The target was small ribosomal subunit protein bS20.

Target sequence: MANIKSQLKRIKTNRKATERNKAVKSEVKTAVRRFREAAAEGNGEKVTEALKVASKKLDKAVSKGVIHQNQAANKKSAMAKKAASL

Starting minibinder sequence: SDDEILDRVFLEVFKKWLAFVEKNIGKDPNSVFNTGFAIQESTLESAIAKSSRKVADDLIELGMDVSNIVYDFLSGGKWKELIEFFRKQISLLQ

Predicted structure:
């Protein structure tokens, strides 16, 4: 039975994973997770800090070609809206 | 299992993408991507909130991979190929 990980692994884009791309993806994952944790705590200072860090990691990921600009813009906007609603 | 959770979540993600894209063929690709990505992220956010750290990290990473694939199709004007991609993934995950 095929699973999503194996299916997407077979489907390569021009952004083929390298060790650099894995590290950049990992930084985005961690920063987004920390934003989610800060938002769940309702801590405005932590949320503001986490938003800045996540935005920077998303921008780095765009400049490295790891994700598309539109992905980063949408994610930053969604996080900023979440932060403002706290 | 973790893989079963990921498969179930992305089955739902692909079904929502397919339904949305089928209704919006030929519209502005950036607008279609932005709305479809928001639908995807809403589905993923619900799953992430209920998941272990490892599964949540995988959901985030796989979401980025799917988004890249979808954007490449949309920016290339490849509407038929995108629909076939979603249908193939749904078939394989069911």
């Amino acid at each position: 039975m095929a699973n999503i990980k194996s299916q997407l692994k077979r489907i390569k884009t021009n952004r083929k994973a390298t060790e650099r791309n894995k590290a950049v993806k990992s930084e985005v994952k961690t920063a987004v997770r920390r934003f989610r944790e800060a938002a769940a705590e309702g801590n405005g200072e932590k949320v503001t800090e986490a938003l800045k860090v996540a935005s920077k990691k998303l921008d780095k990921a765009v400049s490295k070609g790891v994700i598309h600009q539109n992905q980063a813009a949408n994610k930053k906007s969604a996080m900023a809206k979440k932060a403002a609603s706290l | 299992s973790d893989d079963e959770i990921l498969d179930r979540v992305f089955l739902e993600v692909f079904k929502k993408w397919l339904a949305f894209v089928e209704k919006n063929i030929g519209k502005d690709p950036n607008s279609v991507f932005n709305t479809g990505f928001a639908i995807q992220e809403s589905t993923l956010e619900s799953a992430i909130a209920k998941s272990s750290r490892k599964v949540a990290d995988d959901l985030i990473e796989l979401g980025m991979d799917v988004s890249n694939i979808v954007y490449d199709f949309l920016s290339g004007g490849k509407w038929k190929e995108l629909i076939e991609f979603f249908r193939k993934q749904i078939s394989l995950l069911q």

All structures and binding outcomes here were computed, not measured.

## Design 1: position 33

The first swap was phenylalanine 33 to tyrosine, in the binder's second helix. The starting design had no reliable placement on the target, so Phe33 had no assignable contacts. The swap seemed favorable to predicted binding, and this design became the reference. Tyr33 lay against target Asn70 and Gln71, whose polar amides probably suited a hydroxyl-bearing ring.

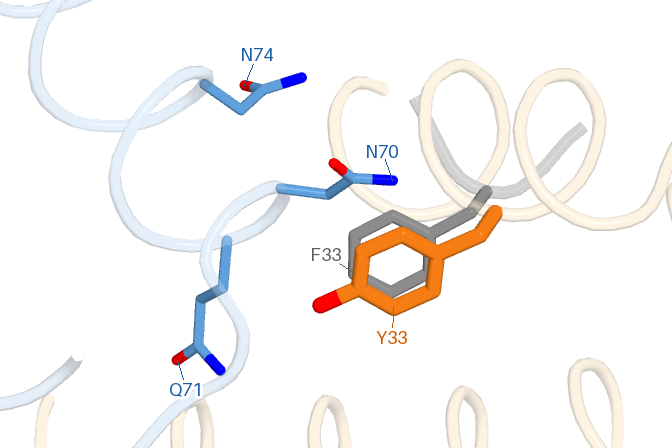
Phenylalanine 33 to tyrosine near target Asn70, Gln71 and Asn74, with the old side chain gray, the new one orange and target residues blue. In every panel, a dashed line is a polar contact in that particular model; the text goes by what most predictions agree on, which may be fewer bonds.

## Design 2: positions 67 and 68

Serine 67 to glutamine came with asparagine 68 to threonine, in helix 3. Both original residues hydrogen-bonded to target Gln71, and Asn68 also reached target Arg15 and the Val66 backbone. Grafting the pair onto the reference loosened its predicted grip. No dependable pose emerged. Threonine may have been too short for Asn68's bonds, though neither swap was isolated.

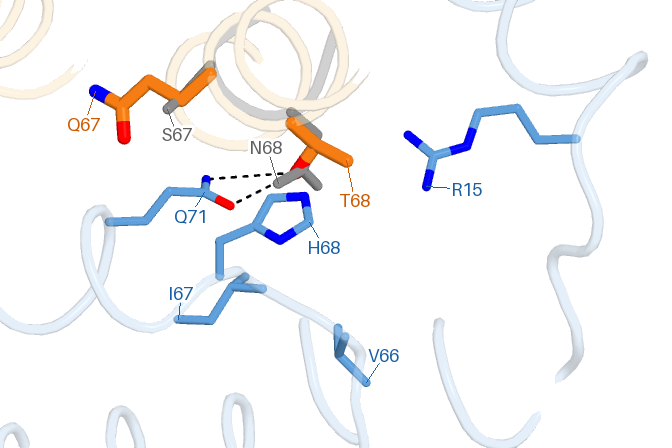
Serine 67 to glutamine and asparagine 68 to threonine, near target Arg15, Val66 and Gln71.

## Design 3: positions 69 and 71

Isoleucine 69 to valine was paired with tyrosine 71 to arginine. These helix 3 residues had rested on target Ile11 and His68, respectively. Engineered into the reference, the swaps greatly weakened predicted binding and left the placement uncertain. Either a smaller hydrophobic contact or positive charge facing a basic target could have been responsible.

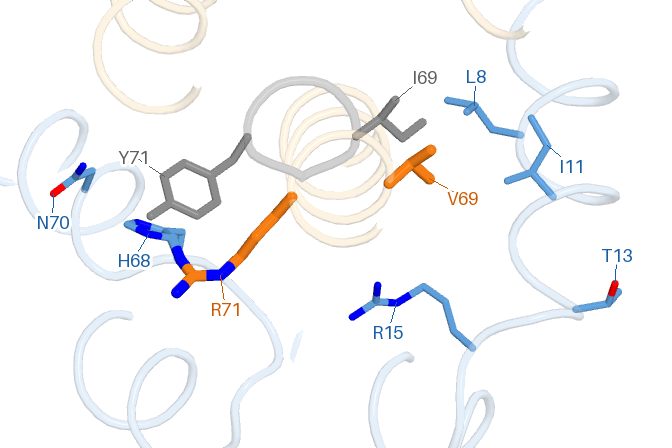
Isoleucine 69 to valine and tyrosine 71 to arginine, near target Ile11, Arg15 and His68.

## Design 4: position 61

Glutamate 61 to aspartate shortened a helix 3 residue that formed salt bridges with target Lys25 and Lys29. Compared with the reference, it was predicted to reduce affinity. The pose was unresolved, but since the charge was retained, reach or glutamate's greater helix preference probably mattered.

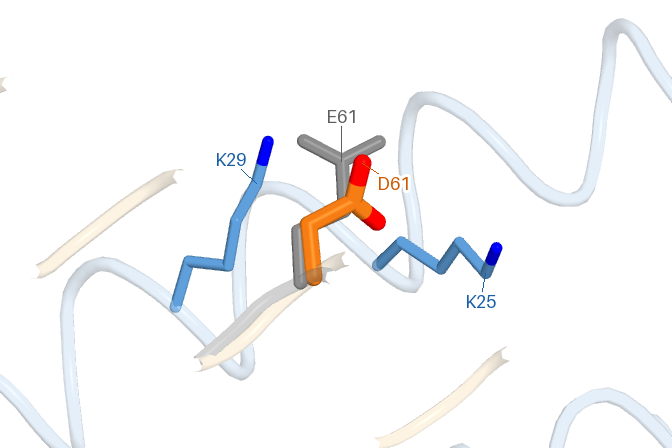
Glutamate 61 to aspartate, beside target Lys25 and Lys29.

## Design 5: position 45

Glutamate 45 to glutamine altered a helix 2 residue that paired with target Arg36 and Lys75. In the reference, this seemed strongly unfavorable to predicted binding. No convincing complex remained. Glutamine is nearly the same size but neutral, which pointed to the charge as the useful feature.

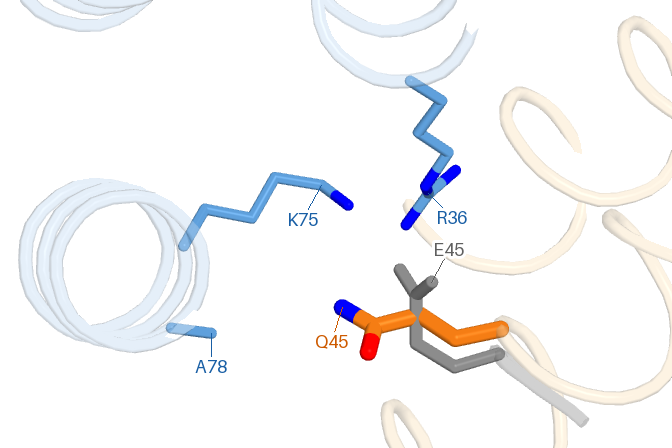
Glutamate 45 to glutamine, near target Arg36, Lys75 and Ala78.

## Design 6: position 68

Asparagine 68 to aspartate revisited the binder residue bonded to target Gln71 and the Val66 backbone. Grafting it onto the reference sharply loosened the predicted grip, with no settled pose. Aspartate, despite having target Arg15 nearby, lacks the amide's hydrogen-bond donor, which a backbone carbonyl would need.

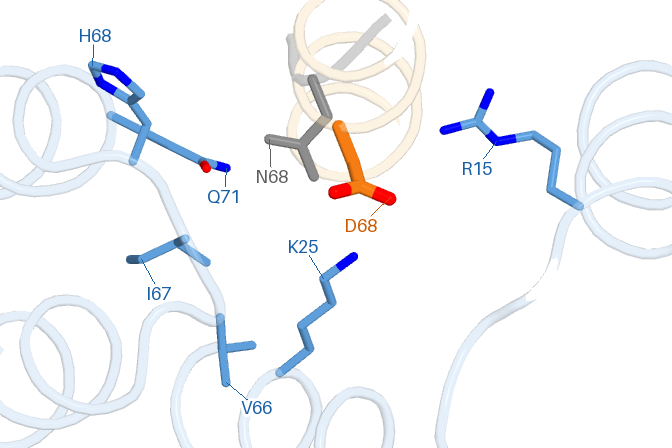
Asparagine 68 to aspartate, near target Arg15, Val66 and Gln71.

## Design 7: positions 6 and 7

In helix 1, leucine 6 to isoleucine accompanied aspartate 7 to glutamate. Leu6 had touched target Lys5, while Asp7 met target Asn3 and hydrogen-bonded to the Ile4 backbone. Engineered into the reference, the pair weakened predicted binding. The binder could not be placed reliably; altered branching or extra length may have spoiled the fit.

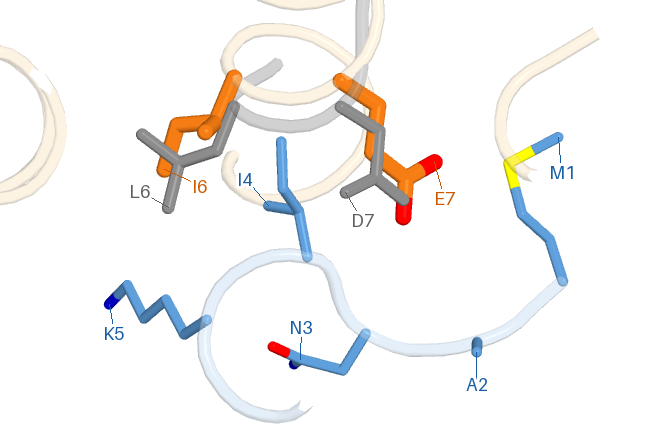
Leucine 6 to isoleucine and aspartate 7 to glutamate, near target Asn3, Ile4 and Lys5.

## Design 8: position 67

Serine 67 to tyrosine replaced the small binder side chain bonded to target Gln71. Relative to the reference, it was predicted to lower affinity. Without a trustworthy pose the cause was unclear, though a broad, rigid ring may have fitted poorly there.

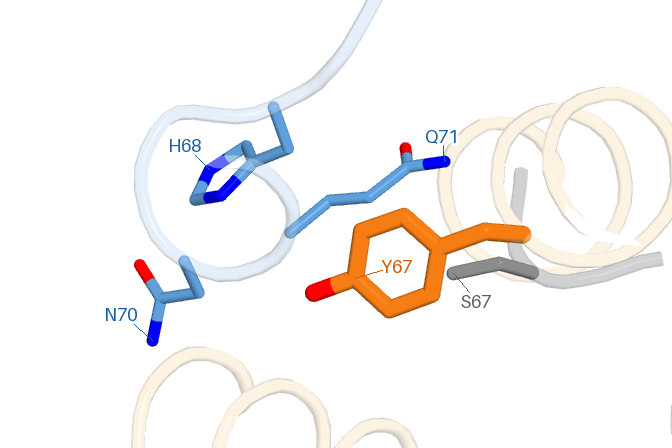
Serine 67 to tyrosine, near target His68, Asn70 and Gln71.

## Design 9: position 71

Next came tyrosine 71 to lysine, at the binder ring lying against target His68. This swap seemed highly unfavorable to the reference's predicted binding, and gave no credible pose. Like arginine earlier, lysine traded the ring for positive charge near target Arg15, and either change could have hurt.

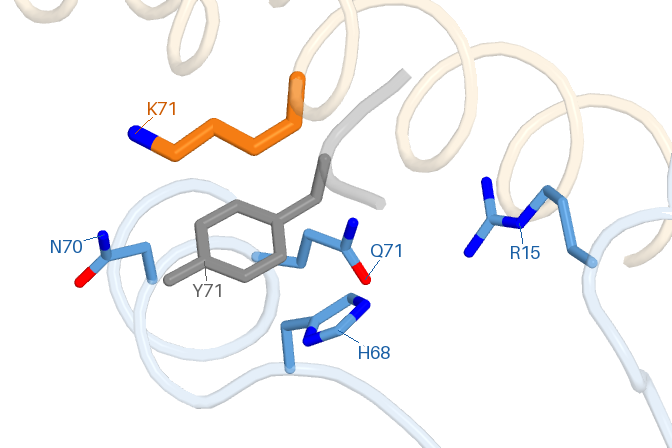
Tyrosine 71 to lysine, near target Arg15, His68, Asn70 and Gln71.

## Design 10: positions 6 and 93

Leucine 6 to methionine was combined with leucine 93 to threonine, in helix 4. The first leucine had contacted target Lys5, and the second target Asn3 and Ile4. Grafting both onto the reference loosened its predicted hold and left the pose in doubt. Reduced hydrophobic cover around the target's N-terminus was plausible, but the swaps could not be separated.

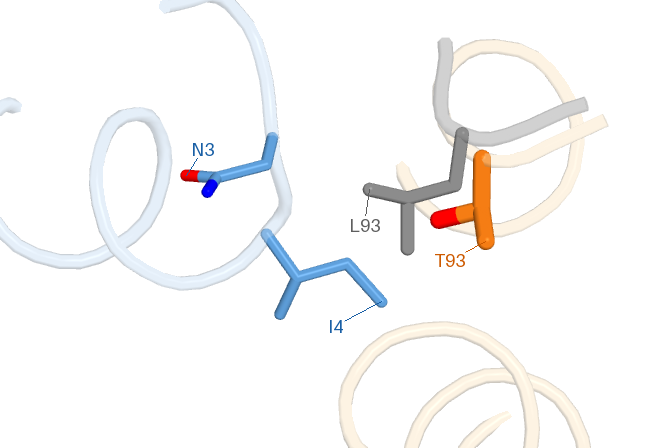
Leucine 93 to threonine, beside target Asn3 and Ile4.

## Design 11: position 72

Aspartate 72 to glutamate lengthened a helix 3 residue that bonded to the target's Asn14 backbone and paired with its Arg15. Engineered into the reference, it weakened predicted binding. No firm placement was found; the extra methylene may have carried the carboxylate past its partners.

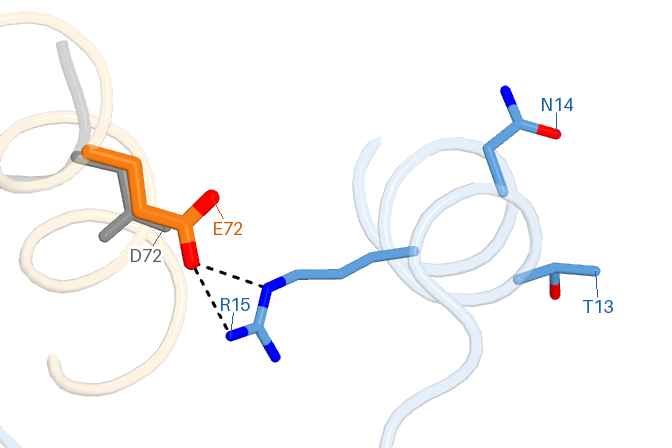
Aspartate 72 to glutamate, near target Thr13, Asn14 and Arg15.

## Design 12: position 41

Glutamate 41 to arginine reversed the charge of a helix 2 residue salt-bridged to target Lys75. Compared with the reference, it was predicted to reduce affinity greatly. The pose became unreliable, probably because attraction to the lysine had turned into repulsion.

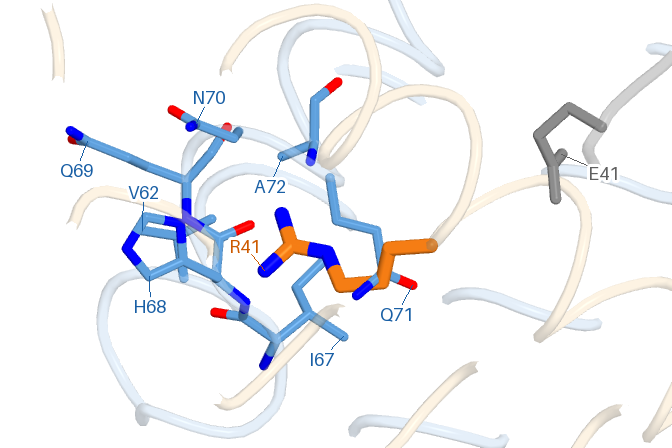
Glutamate 41 to arginine, with the variant laid onto the earlier design's pose, and target residues including His68, Asn70 and Gln71.

## Design 13: position 53

Arginine 53 to phenylalanine changed a helix 3 residue that lay against target Arg33, positive charge beside positive charge. In the reference, the swap seemed unfavorable to predicted binding, and no clear pose resulted. The contacts did not explain this, since removing a like charge might have been expected to help.

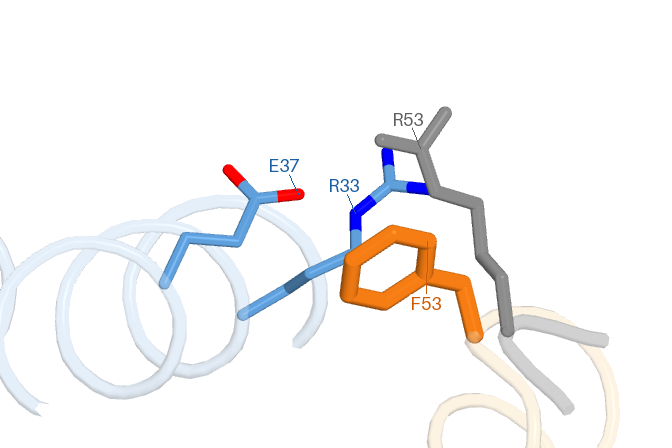
Arginine 53 to phenylalanine, near target Arg33 and Glu37.

## Design 14: positions 46 and 60

Serine 46 to alanine, in helix 2, came with isoleucine 60 to glutamate, in helix 3. Ser46 had no persistent target contact, while Ile60 leaned on target Lys29 and Val32. Grafting the pair onto the reference greatly improved its predicted grip, making this the new reference.

Glu60 kept that packing and added salt bridges to target Arg36 and Lys75. Ala46 also stayed off the interface, though alanine may have steadied its helix. Neither swap could be credited alone.

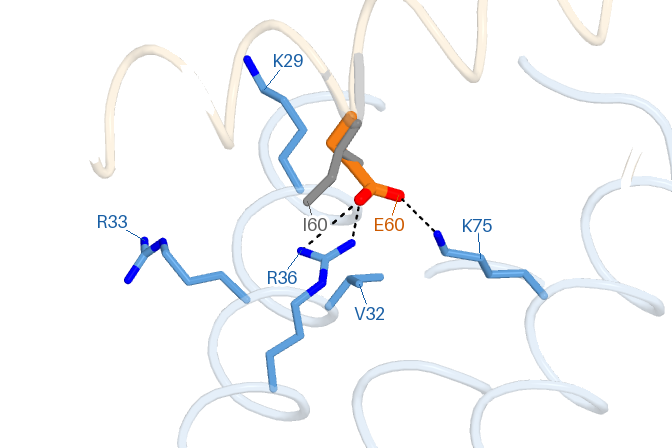
Isoleucine 60 to glutamate, near target Lys29, Val32, Arg36 and Lys75.

## Design 15: position 67

Serine 67 to methionine again replaced the binder hydroxyl bonded to target Gln71. Engineered into the reference, it tightened predicted binding and was carried forward.

Met67 packed against Gln71 without the hydrogen bond. Binder Tyr33 gained a bond to that glutamine's backbone, and the binder's Met64 backbone also bonded to Gln71. Binder Phe37 shifted from Gln71 to target Lys75, and Met64 lost contact with target Ile67. A flexible, nonpolar chain perhaps settled where tyrosine and glutamine had not, although those were tried in an earlier reference, and glutamine only in a pair.

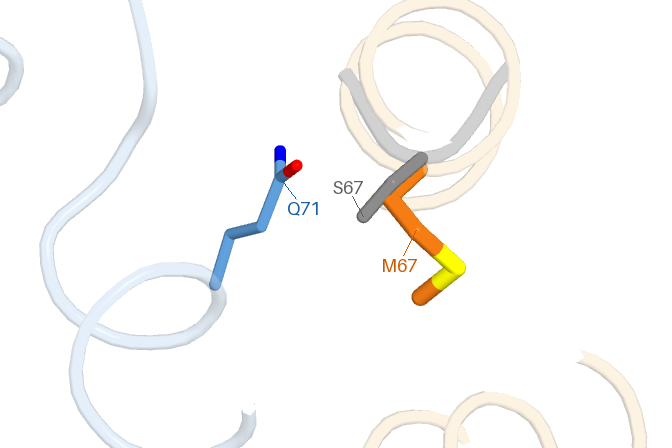
Serine 67 to methionine, beside target Gln71.

## Design 16: positions 60 and 62

Glutamate 60 to leucine was paired with leucine 62 to arginine, in helix 3. Glu60 had packed against target Lys29 and Val32 and bridged to Arg36 and Lys75, while Leu62 touched target Lys5. The pair was predicted to leave affinity about the same, so the reference was kept.

Leu60 retained the packing without the salt bridges, and Arg62 made no lasting target contact. Binder Leu6 and Asp7 lost their hold on the target's N-terminus, while binder Glu41 and Asp57 gained contacts with target Ala78 and Lys29, respectively. Those gains may have offset the losses, or Glu60's charge may have mattered less than its salt bridges suggested.

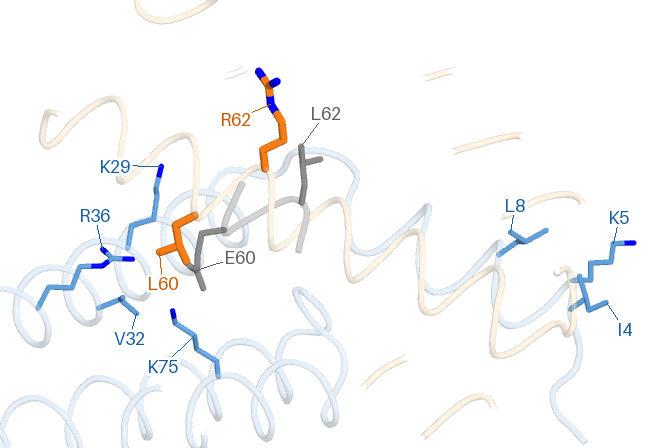
Glutamate 60 to leucine and leucine 62 to arginine, near target Lys5, Lys29, Val32, Arg36 and Lys75.

## What the predictions favored

The best was design 15, carrying Tyr33, Ala46, Glu60 and Met67. It had a confidently modelled interface and far better predicted binding than the start.

Final sequence: SDDEILDRVFLEVFKKWLAFVEKNIGKDPNSVYNTGFAIQESTLEAAIAKSSRKVADDLEELGMDVMNIVYDFLSGGKWKELIEFFRKQISLLQ

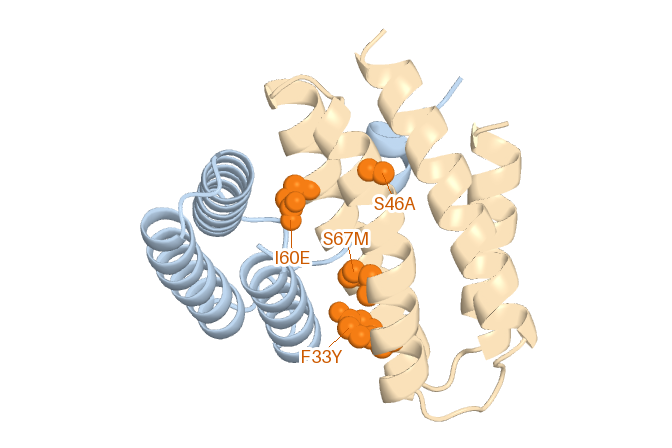
The final complex, with the target pale blue, the binder pale orange and side chains differing from the start as orange spheres.

The predictions favored acidic binder residues facing the target's basic side chains: Glu41 and Glu45 toward Lys75 and Arg36, Glu61 toward Lys25 and Lys29, and Asp72 toward Arg15. Length mattered as well as charge at positions 61 and 72. Position 60 packed against target Lys29 and Val32 with every residue tried, and its need for a charge remained unproven.

Around target His68, Asn70 and Gln71, the preferred binder residues were tyrosines at 33 and 71, a flexible methionine at 67 and an amide at 68. Paired swaps gave weaker support for keeping binder Leu6, Asp7, Ile69 and Leu93 against the target's N-terminal stretch.

The changes to avoid were positive charge at binder positions 41 or 71, a neutral amide at 45, aspartate at 68, tyrosine at 67 and phenylalanine at 53.